# Designing a minibinder for a bacterial HNH nuclease domain-containing protein

The starting design is an 88-residue minibinder that rests its first and third helices against a bacterial HNH nuclease domain-containing protein. All structures and outcomes here come from a model's predictions, and none from experiment.

Target sequence: MSAKKNQKFLISGGPANNLIATLERYVYDNPSCTNEALHFSDLNLREIALQSSVISETTALHKILNELAYIDFYLYLYDDIDWCENIFDFANYAAEMFPWMNIATPIEFTLKDKEIVHAAREKYAKMFLGGITQIVNSAFAYLWMRKQLLHDFNLKLSREISPLLKNVHPELASDGKIHRPSYIPKWLRDALLHRDRGSCHYCGTLVASPLVQNQDFQIDHMVPLALGGTNDPTNFVISCGTCNNQKSAKLQSISDAFHWPNRF

Starting binder sequence: MKLEDFESIKLFMFELFYELAKELKKAKNKEEIKKAVEKANEIFLEAAREAKDGKGMTPQDDNIYKYVVKHAIRKLGAEEIFKEVFGE

Co-folded model of the target and the binder:
């Protein structure tokens, strides 16, 4: 019995960590991130937030990670225009960025034929696209477990929804907020239960396991719809009925606190 | 959008930016910069029209395209050309 491994976790290491760090800087408005075009609102974050009215496996976080990764790739072309004519330097850069792909450098004599150079450039560009996808999936896998960051990311998305008007954006209900989903797909419910270990995000009470009869849990928005939250998968947590009722339409602090036994 | 459609769009954008970089390297004045940007924009718009079912280019692709072009023009000290070509 053999299952094909999901390509979601094909890589680890530096490039995914760099993308995670870039995302963290933009989520938390780090002063070193002064690039006007990489501000979430400048990346058409409004459109991504509106698309998140529908639950999708390609999350708003995937979309932003892709944009950040592709922008870095395209901007590299303009940091040193001369390397655009030197396929050997481009191939070396690809080999450094994607060491798991075992990218070979072209033979020097192939650089003299324009058709061969063009084909090689296209080949390495395709390798970049494949490598970027693997980097994004690896970054997402780490970020999915970072619920405080997901909350703060969804807070940024909510700021794009709050000023919008229903008459321009049919995704919005009469109160100018995104509609509550009609149901939660099984794949998302299972992903949330796995991440949250069947426990209430807020209080830690076990609310879903094979040993629990009459499972009484809710799937709750981290950033409430009433405050501009979306139905993006990254905006959900498991909660017990008590915590869900107490939270209502208010923001609550999220803890990523690591509980490890200490001597007392 | 299918993975194949996604890949060919990103490859198209890579080649577009590569050719624009070559033209901008040759440009000697603002008029030549403007011509290079206008040529790239014509190629981009033609590709968008050729996309079947109207799904060739997404709003994200358009935003990335405009951002990269603006970055390139800004590095040459000619940012006003972006407004002249795109109206922004």

Both binder helices meet the target helix carrying Y70, I71, Y74, L75 and Y78. Helix 1 also reaches a second target patch, from R121 to L129. Each mutant is built on and compared with the reference, the best design so far. Replacements always name binder residues.

1. Q: What does A21->Q do in helix 1?

A: It is predicted to be helpful. Alanine only packs against the target's Y78, while glutamine keeps that contact and adds a hydrogen bond to the Y78 backbone. The longer, polar side chain probably suits this exposed backbone, although the binder's F17 gives up its own bond to Y78. This mutant becomes the reference.

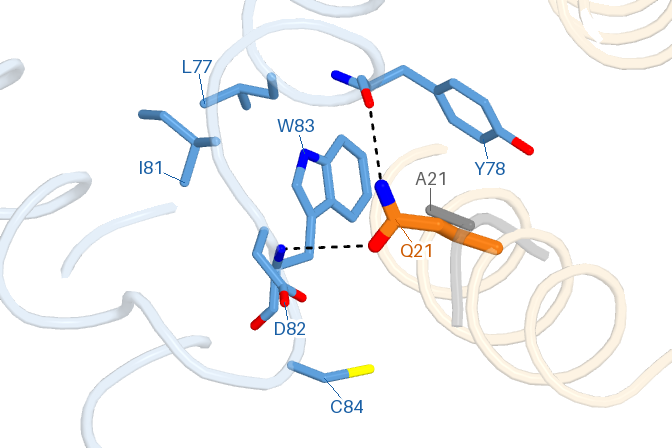
A21->Q near the target's Y78 and I81, with the old side chain in gray, the new one in orange and target residues in blue. Each close-up shows one of several predicted models, with close polar atoms joined by dashes; a bond that most other predictions lack is treated as absent in the text.

2. Q: How do M13->W, I64->K and R74->F fare together?

A: Predicted binding is greatly reduced, and the model finds no reliable placement. In the reference, M13 and I64 both lean on the target's Y74, while R74 has no consistent partner. A bulky ring or a buried charge could disturb that packing, but the causes cannot be separated.

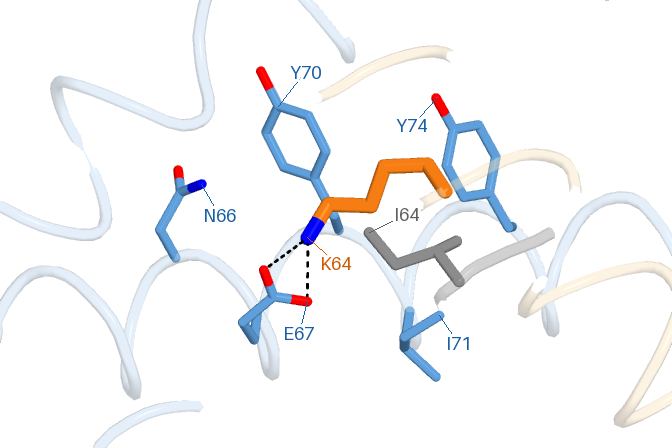
I64->K beside the target's E67, Y70, I71 and Y74.

3. Q: What about F6->Y, E7->G and I64->Y?

A: Computed binding goes down, and the pose becomes uncertain. In the reference, the loop residues F6 and E7 meet the target's Y70 and graze its L129, respectively. Glycine may loosen that loop, or tyrosine may crowd the space I64 fills in helix 3.

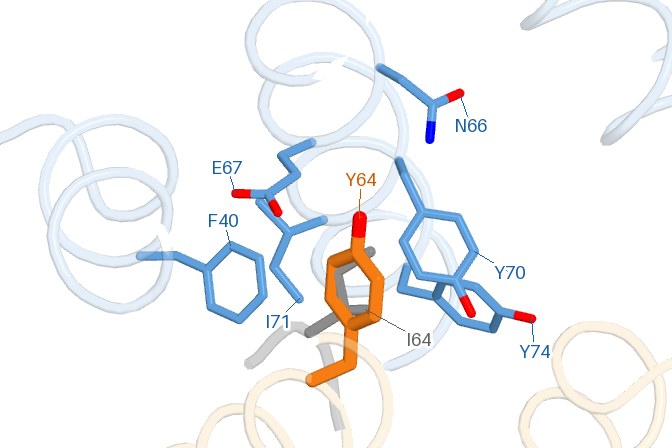
I64->Y among the target's E67, Y70, I71 and Y74.

4. Q: What follows from F14->Y, F17->R and A72->V?

A: The mutant is far inferior by the score, with no dependable pose. F14 sits in a hydrophobic pocket that includes the target's F73, L77, W83 and F90, while F17 and A72 cover its Y74 and Y78. Adding a hydroxyl and a charge to such greasy surroundings is a plausible cost.

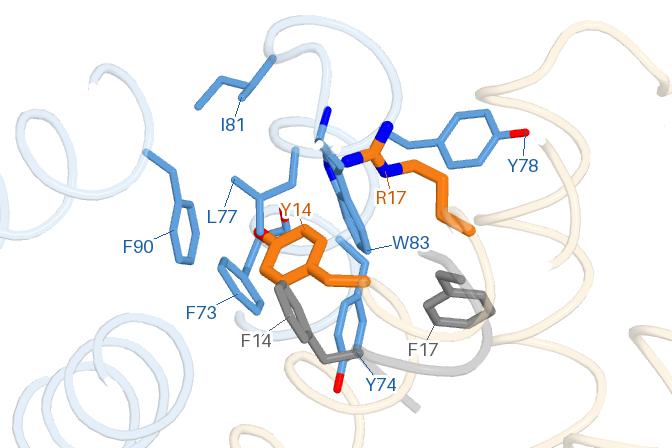
F14->Y and F17->R, laid onto the reference pose, near the target's F73, Y74 and W83.

5. Q: And F14->S with F17->M?

A: The pair is predicted to destabilize the complex severely, leaving its arrangement unclear. Helix 1 loses the rings that face the target's pocket and Y74. Polar serine and flexible methionine may be poor substitutes, though neither is tested alone.

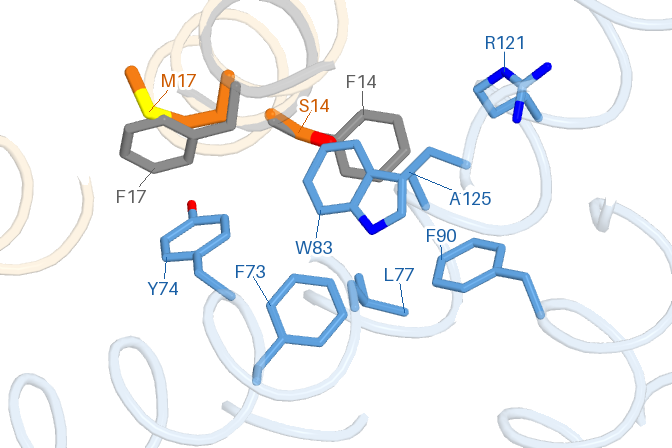
F14->S and F17->M, laid onto the reference pose, near the target's Y74, L77 and F90.

6. Q: What happens with M13->E, K25->H and V68->L?

A: Computed binding drops sharply, and no trustworthy pose emerges. In the reference, K25 lacks a steady partner and V68 only brushes the target's Y74 and L75. Suspicion therefore leans toward glutamate, which puts a charge where M13 lies against Y74.

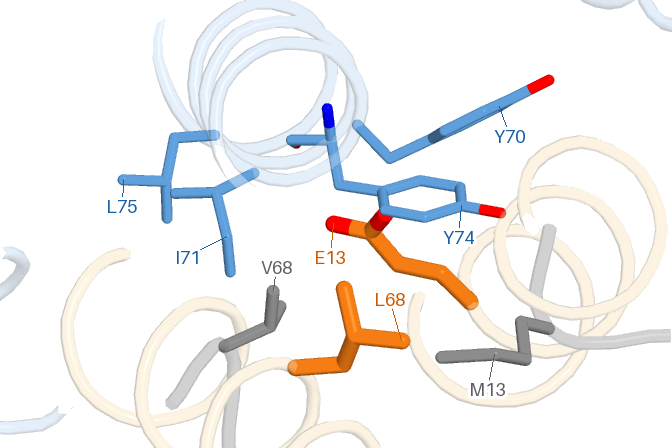
V68->L and M13->E, laid onto the reference pose, around the target's Y74 and L75.

7. Q: How does the binder take L11->D, E15->N and Y67->F?

A: The set is predicted to be very harmful, and the binder has no clear placement. E15 hardly reaches the target's H118, and phenylalanine keeps the ring that Y67 sets against its I71 and L75. The likelier problem is aspartate displacing L11 from the target's nonpolar A125 and L129.

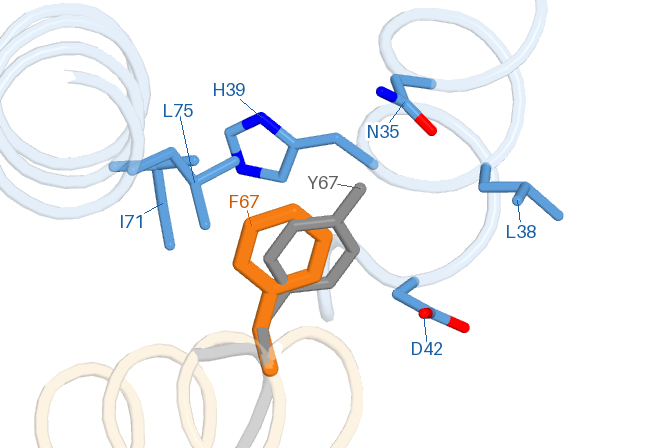
Y67->F, laid onto the reference pose, beside the target's H39, D42, I71 and L75.

8. Q: What does Q60->F do in helix 3?

A: Predicted binding is reduced. Glutamine touches the target's I48, whereas phenylalanine settles against its L43 and E67. The binder's D61 moves close to the like-charged E67, and Q21 loses its backbone hydrogen bond. These side effects may outweigh the new packing.

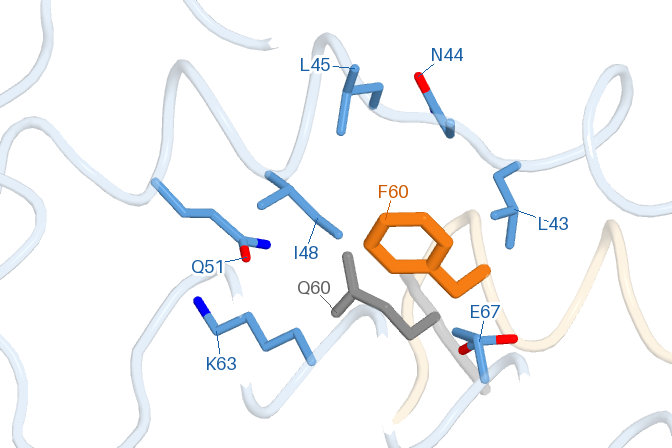
Q60->F near the target's L43, I48 and E67.

9. Q: What comes of I64->L, also in helix 3?

A: The mutant is inferior by the score. Leucine keeps the target's I71 and Y74 but trades its E67 for Y70. Q21 again loses its hydrogen bond, while F17 and Y18 gain bonds to the target's Y78 and R121. These mixed changes give no clear explanation, though isoleucine's branched shape may fit better.

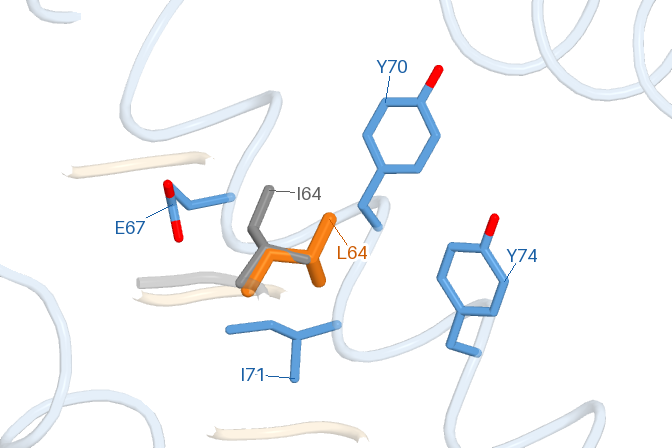
I64->L against the target's E67, Y70, I71 and Y74.

10. Q: How do E15->D, Q60->E and K70->Y turn out?

A: Computed binding falls steeply, with no convincing pose. Tyrosine cannot keep the salt bridge from the binder's K70 to the target's D42, and E60 adds negative charge near the target's E67. Either could hurt on this acidic surface, and the role of D15 is unknown.

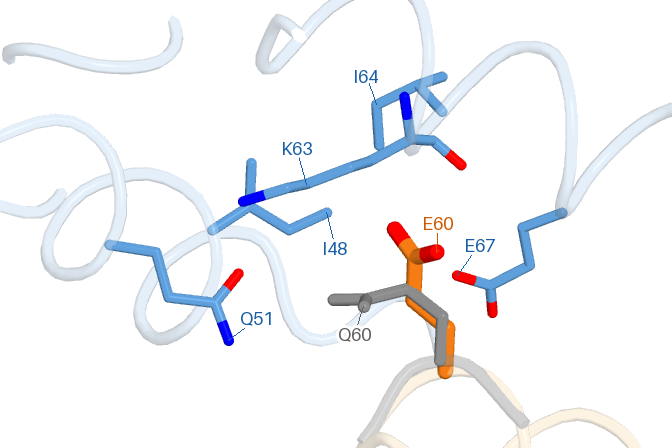
Q60->E, laid onto the reference pose, near the target's I48, K63 and E67.

11. Q: What is the effect of Q21->V with Y67->W?

A: They are predicted to destabilize the complex, and its geometry is uncertain. Valine's side chain cannot hydrogen bond to the target's Y78 backbone. Tryptophan may also be too large for the spot Y67 occupies between the target's H39, D42 and I71.

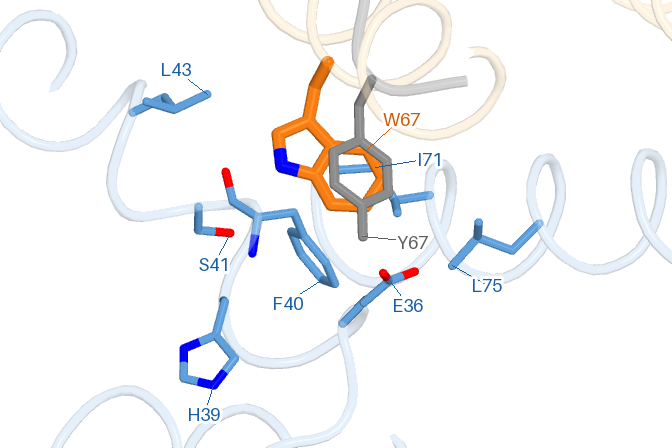
Y67->W near the target's H39, F40, I71 and L75.

12. Q: What about I9->F, E15->R and Y67->Q?

A: Predicted binding is improved. Where E15 only skims the target's H118, arginine packs against it, hydrogen bonds to it and forms a salt bridge with its E122. Q67 keeps the target's D42 and I71 from tyrosine's wider footprint, and position 9 has no steady contact either way. The binder's E7 also gains a salt bridge to the target's K126. The charge pairs may help, but no replacement is isolated. All three enter the reference.

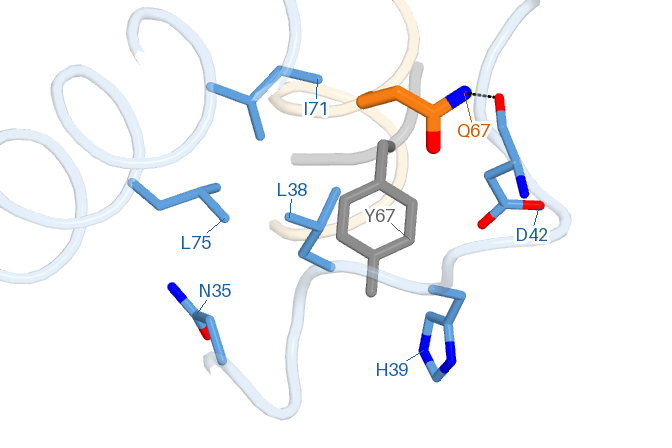
Y67->Q beside the target's H39, D42 and I71.

13. Q: What do K10->H and R15->E do in helix 1?

A: Predicted binding is essentially unchanged, so the reference stays. Like lysine, H10 lies against the target's Y70 and L129 and hydrogen bonds with its Y74. E15 swaps arginine's partners for a salt bridge with the target's R121. With both charges on offer, this patch seems to accept either sign.

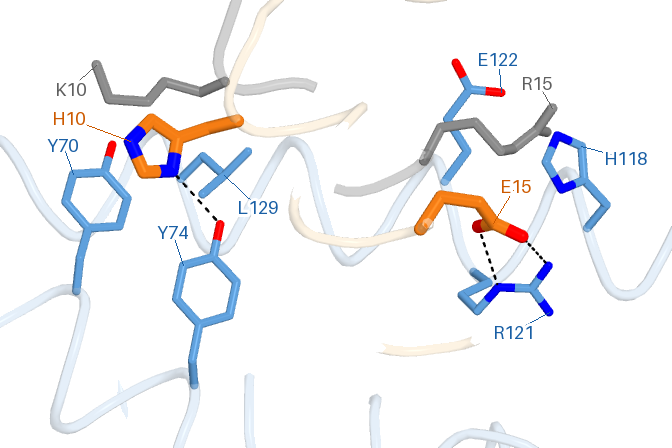
K10->H and R15->E near the target's Y70, Y74, R121 and E122.

14. Q: How do E7->L and K10->L fare?

A: The pair is predicted to be strongly harmful, and the model cannot place the binder reliably. Leucine removes E7's salt bridge to the target's K126 and replaces K10 beside its Y70 and Y74. This edge of the interface may need polar side chains.

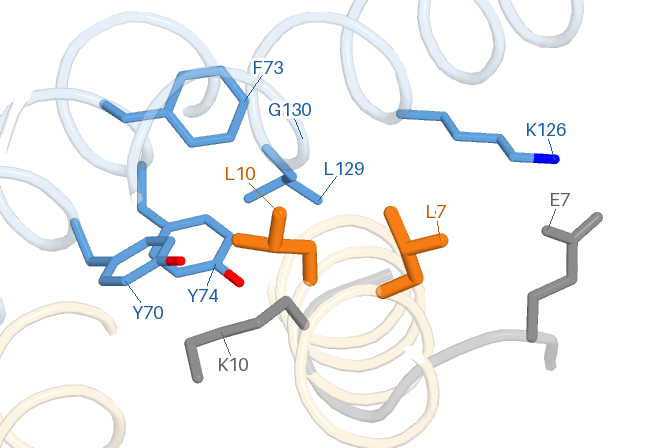
K10->L and E7->L, laid onto the reference pose, near the target's Y70, K126 and L129.

15. Q: What happens with F14->D?

A: Computed binding plunges, and the pose is unresolved. In the reference, F14 packs against the target's L77, R121 and A125. Burying a carboxylate there probably costs more than the nearby arginine can repay.

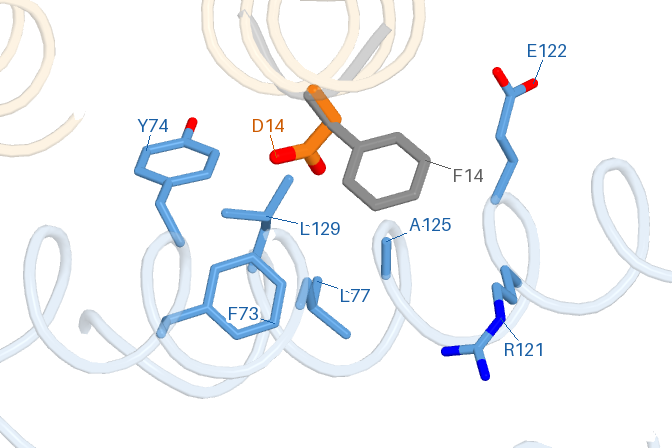
F14->D, laid onto the reference pose, near the target's L77, R121 and A125.

16. Q: And F14->A with A72->F?

A: This mutant is far superior by the score and becomes the reference. A14 gives up the target's L77, R121 and A125 and touches its Y78 instead. F72 brings a whole ring to alanine's contact with Y78, and the binder's F17 and Y18 join in. A smaller side chain at 14 may let this aromatic cluster close around Y78, but the credit belongs to the pair.

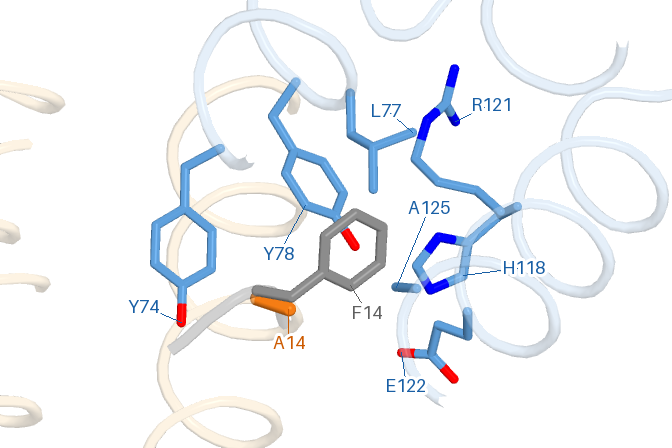
F14->A near the target's Y74, L77 and Y78.

17. Q: What follows from E7->R, Y18->E and K70->R?

A: Predicted binding is drastically reduced, with no credible pose. R7 would face the target's positive K126, and E18 removes a ring that spans its Y78, I81 and H118. Arginine at 70 keeps the charge that pairs with the target's D42, so it seems the least likely cause.

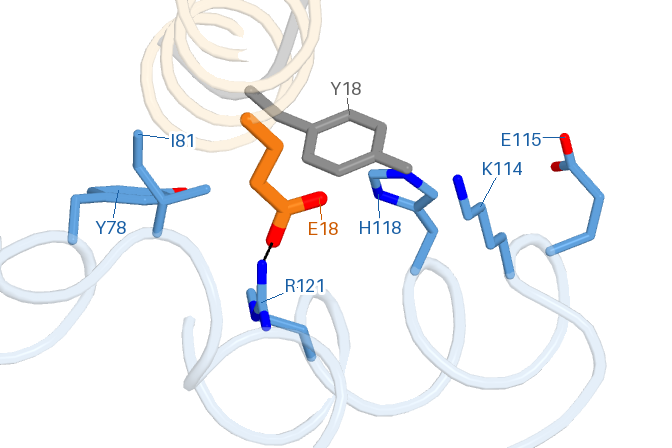
Y18->E near the target's Y78, I81 and H118.

The best design overall is mutant 16, which carries I9->F, F14->A, E15->R, A21->Q, Y67->Q and A72->F. Its modelled interface is confident, and it is far superior to the start by the score.

Final binder sequence: MKLEDFESFKLFMARLFYELQKELKKAKNKEEIKKAVEKANEIFLEAAREAKDGKGMTPQDDNIYKQVVKHFIRKLGAEEIFKEVFGE

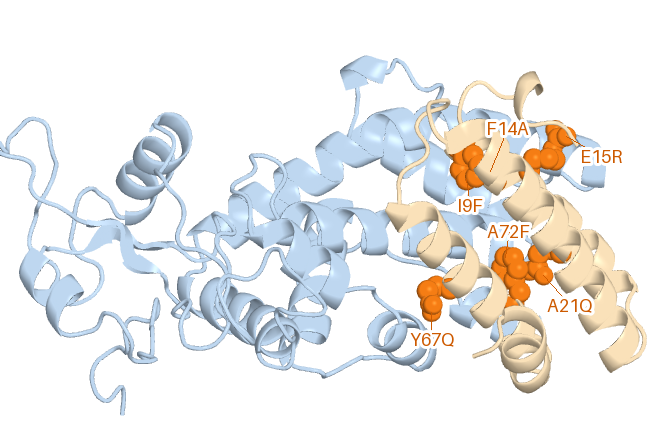
The final complex, with the target in pale blue, the binder in pale orange and side chains that differ from the start as orange spheres.

For this target, the predictions favor a nonpolar core around its Y74 and Y78. The binder's M13, F17, I64 and V68 cover Y74, while A14, F17, Y18 and F72 gather around Y78, and L11 covers the target's L129. Position 64 does best as isoleucine, and alanine at 14 is supported only alongside F72.

At the rim, they favor polar partners. The binder's Q21 bonds to the backbone of the target's Y78 and D79, and its E7, K25, K70 and K75 pair with the target's K126, D82, D42 and D79, respectively. Position 15 appears to tolerate either charge.

The predictions disfavor aspartate at 14, phenylalanine at 60 and leucine at 64, each tested alone. Combined replacements also argue, less firmly, against putting charges in the core or removing the salt bridges at 7 and 70.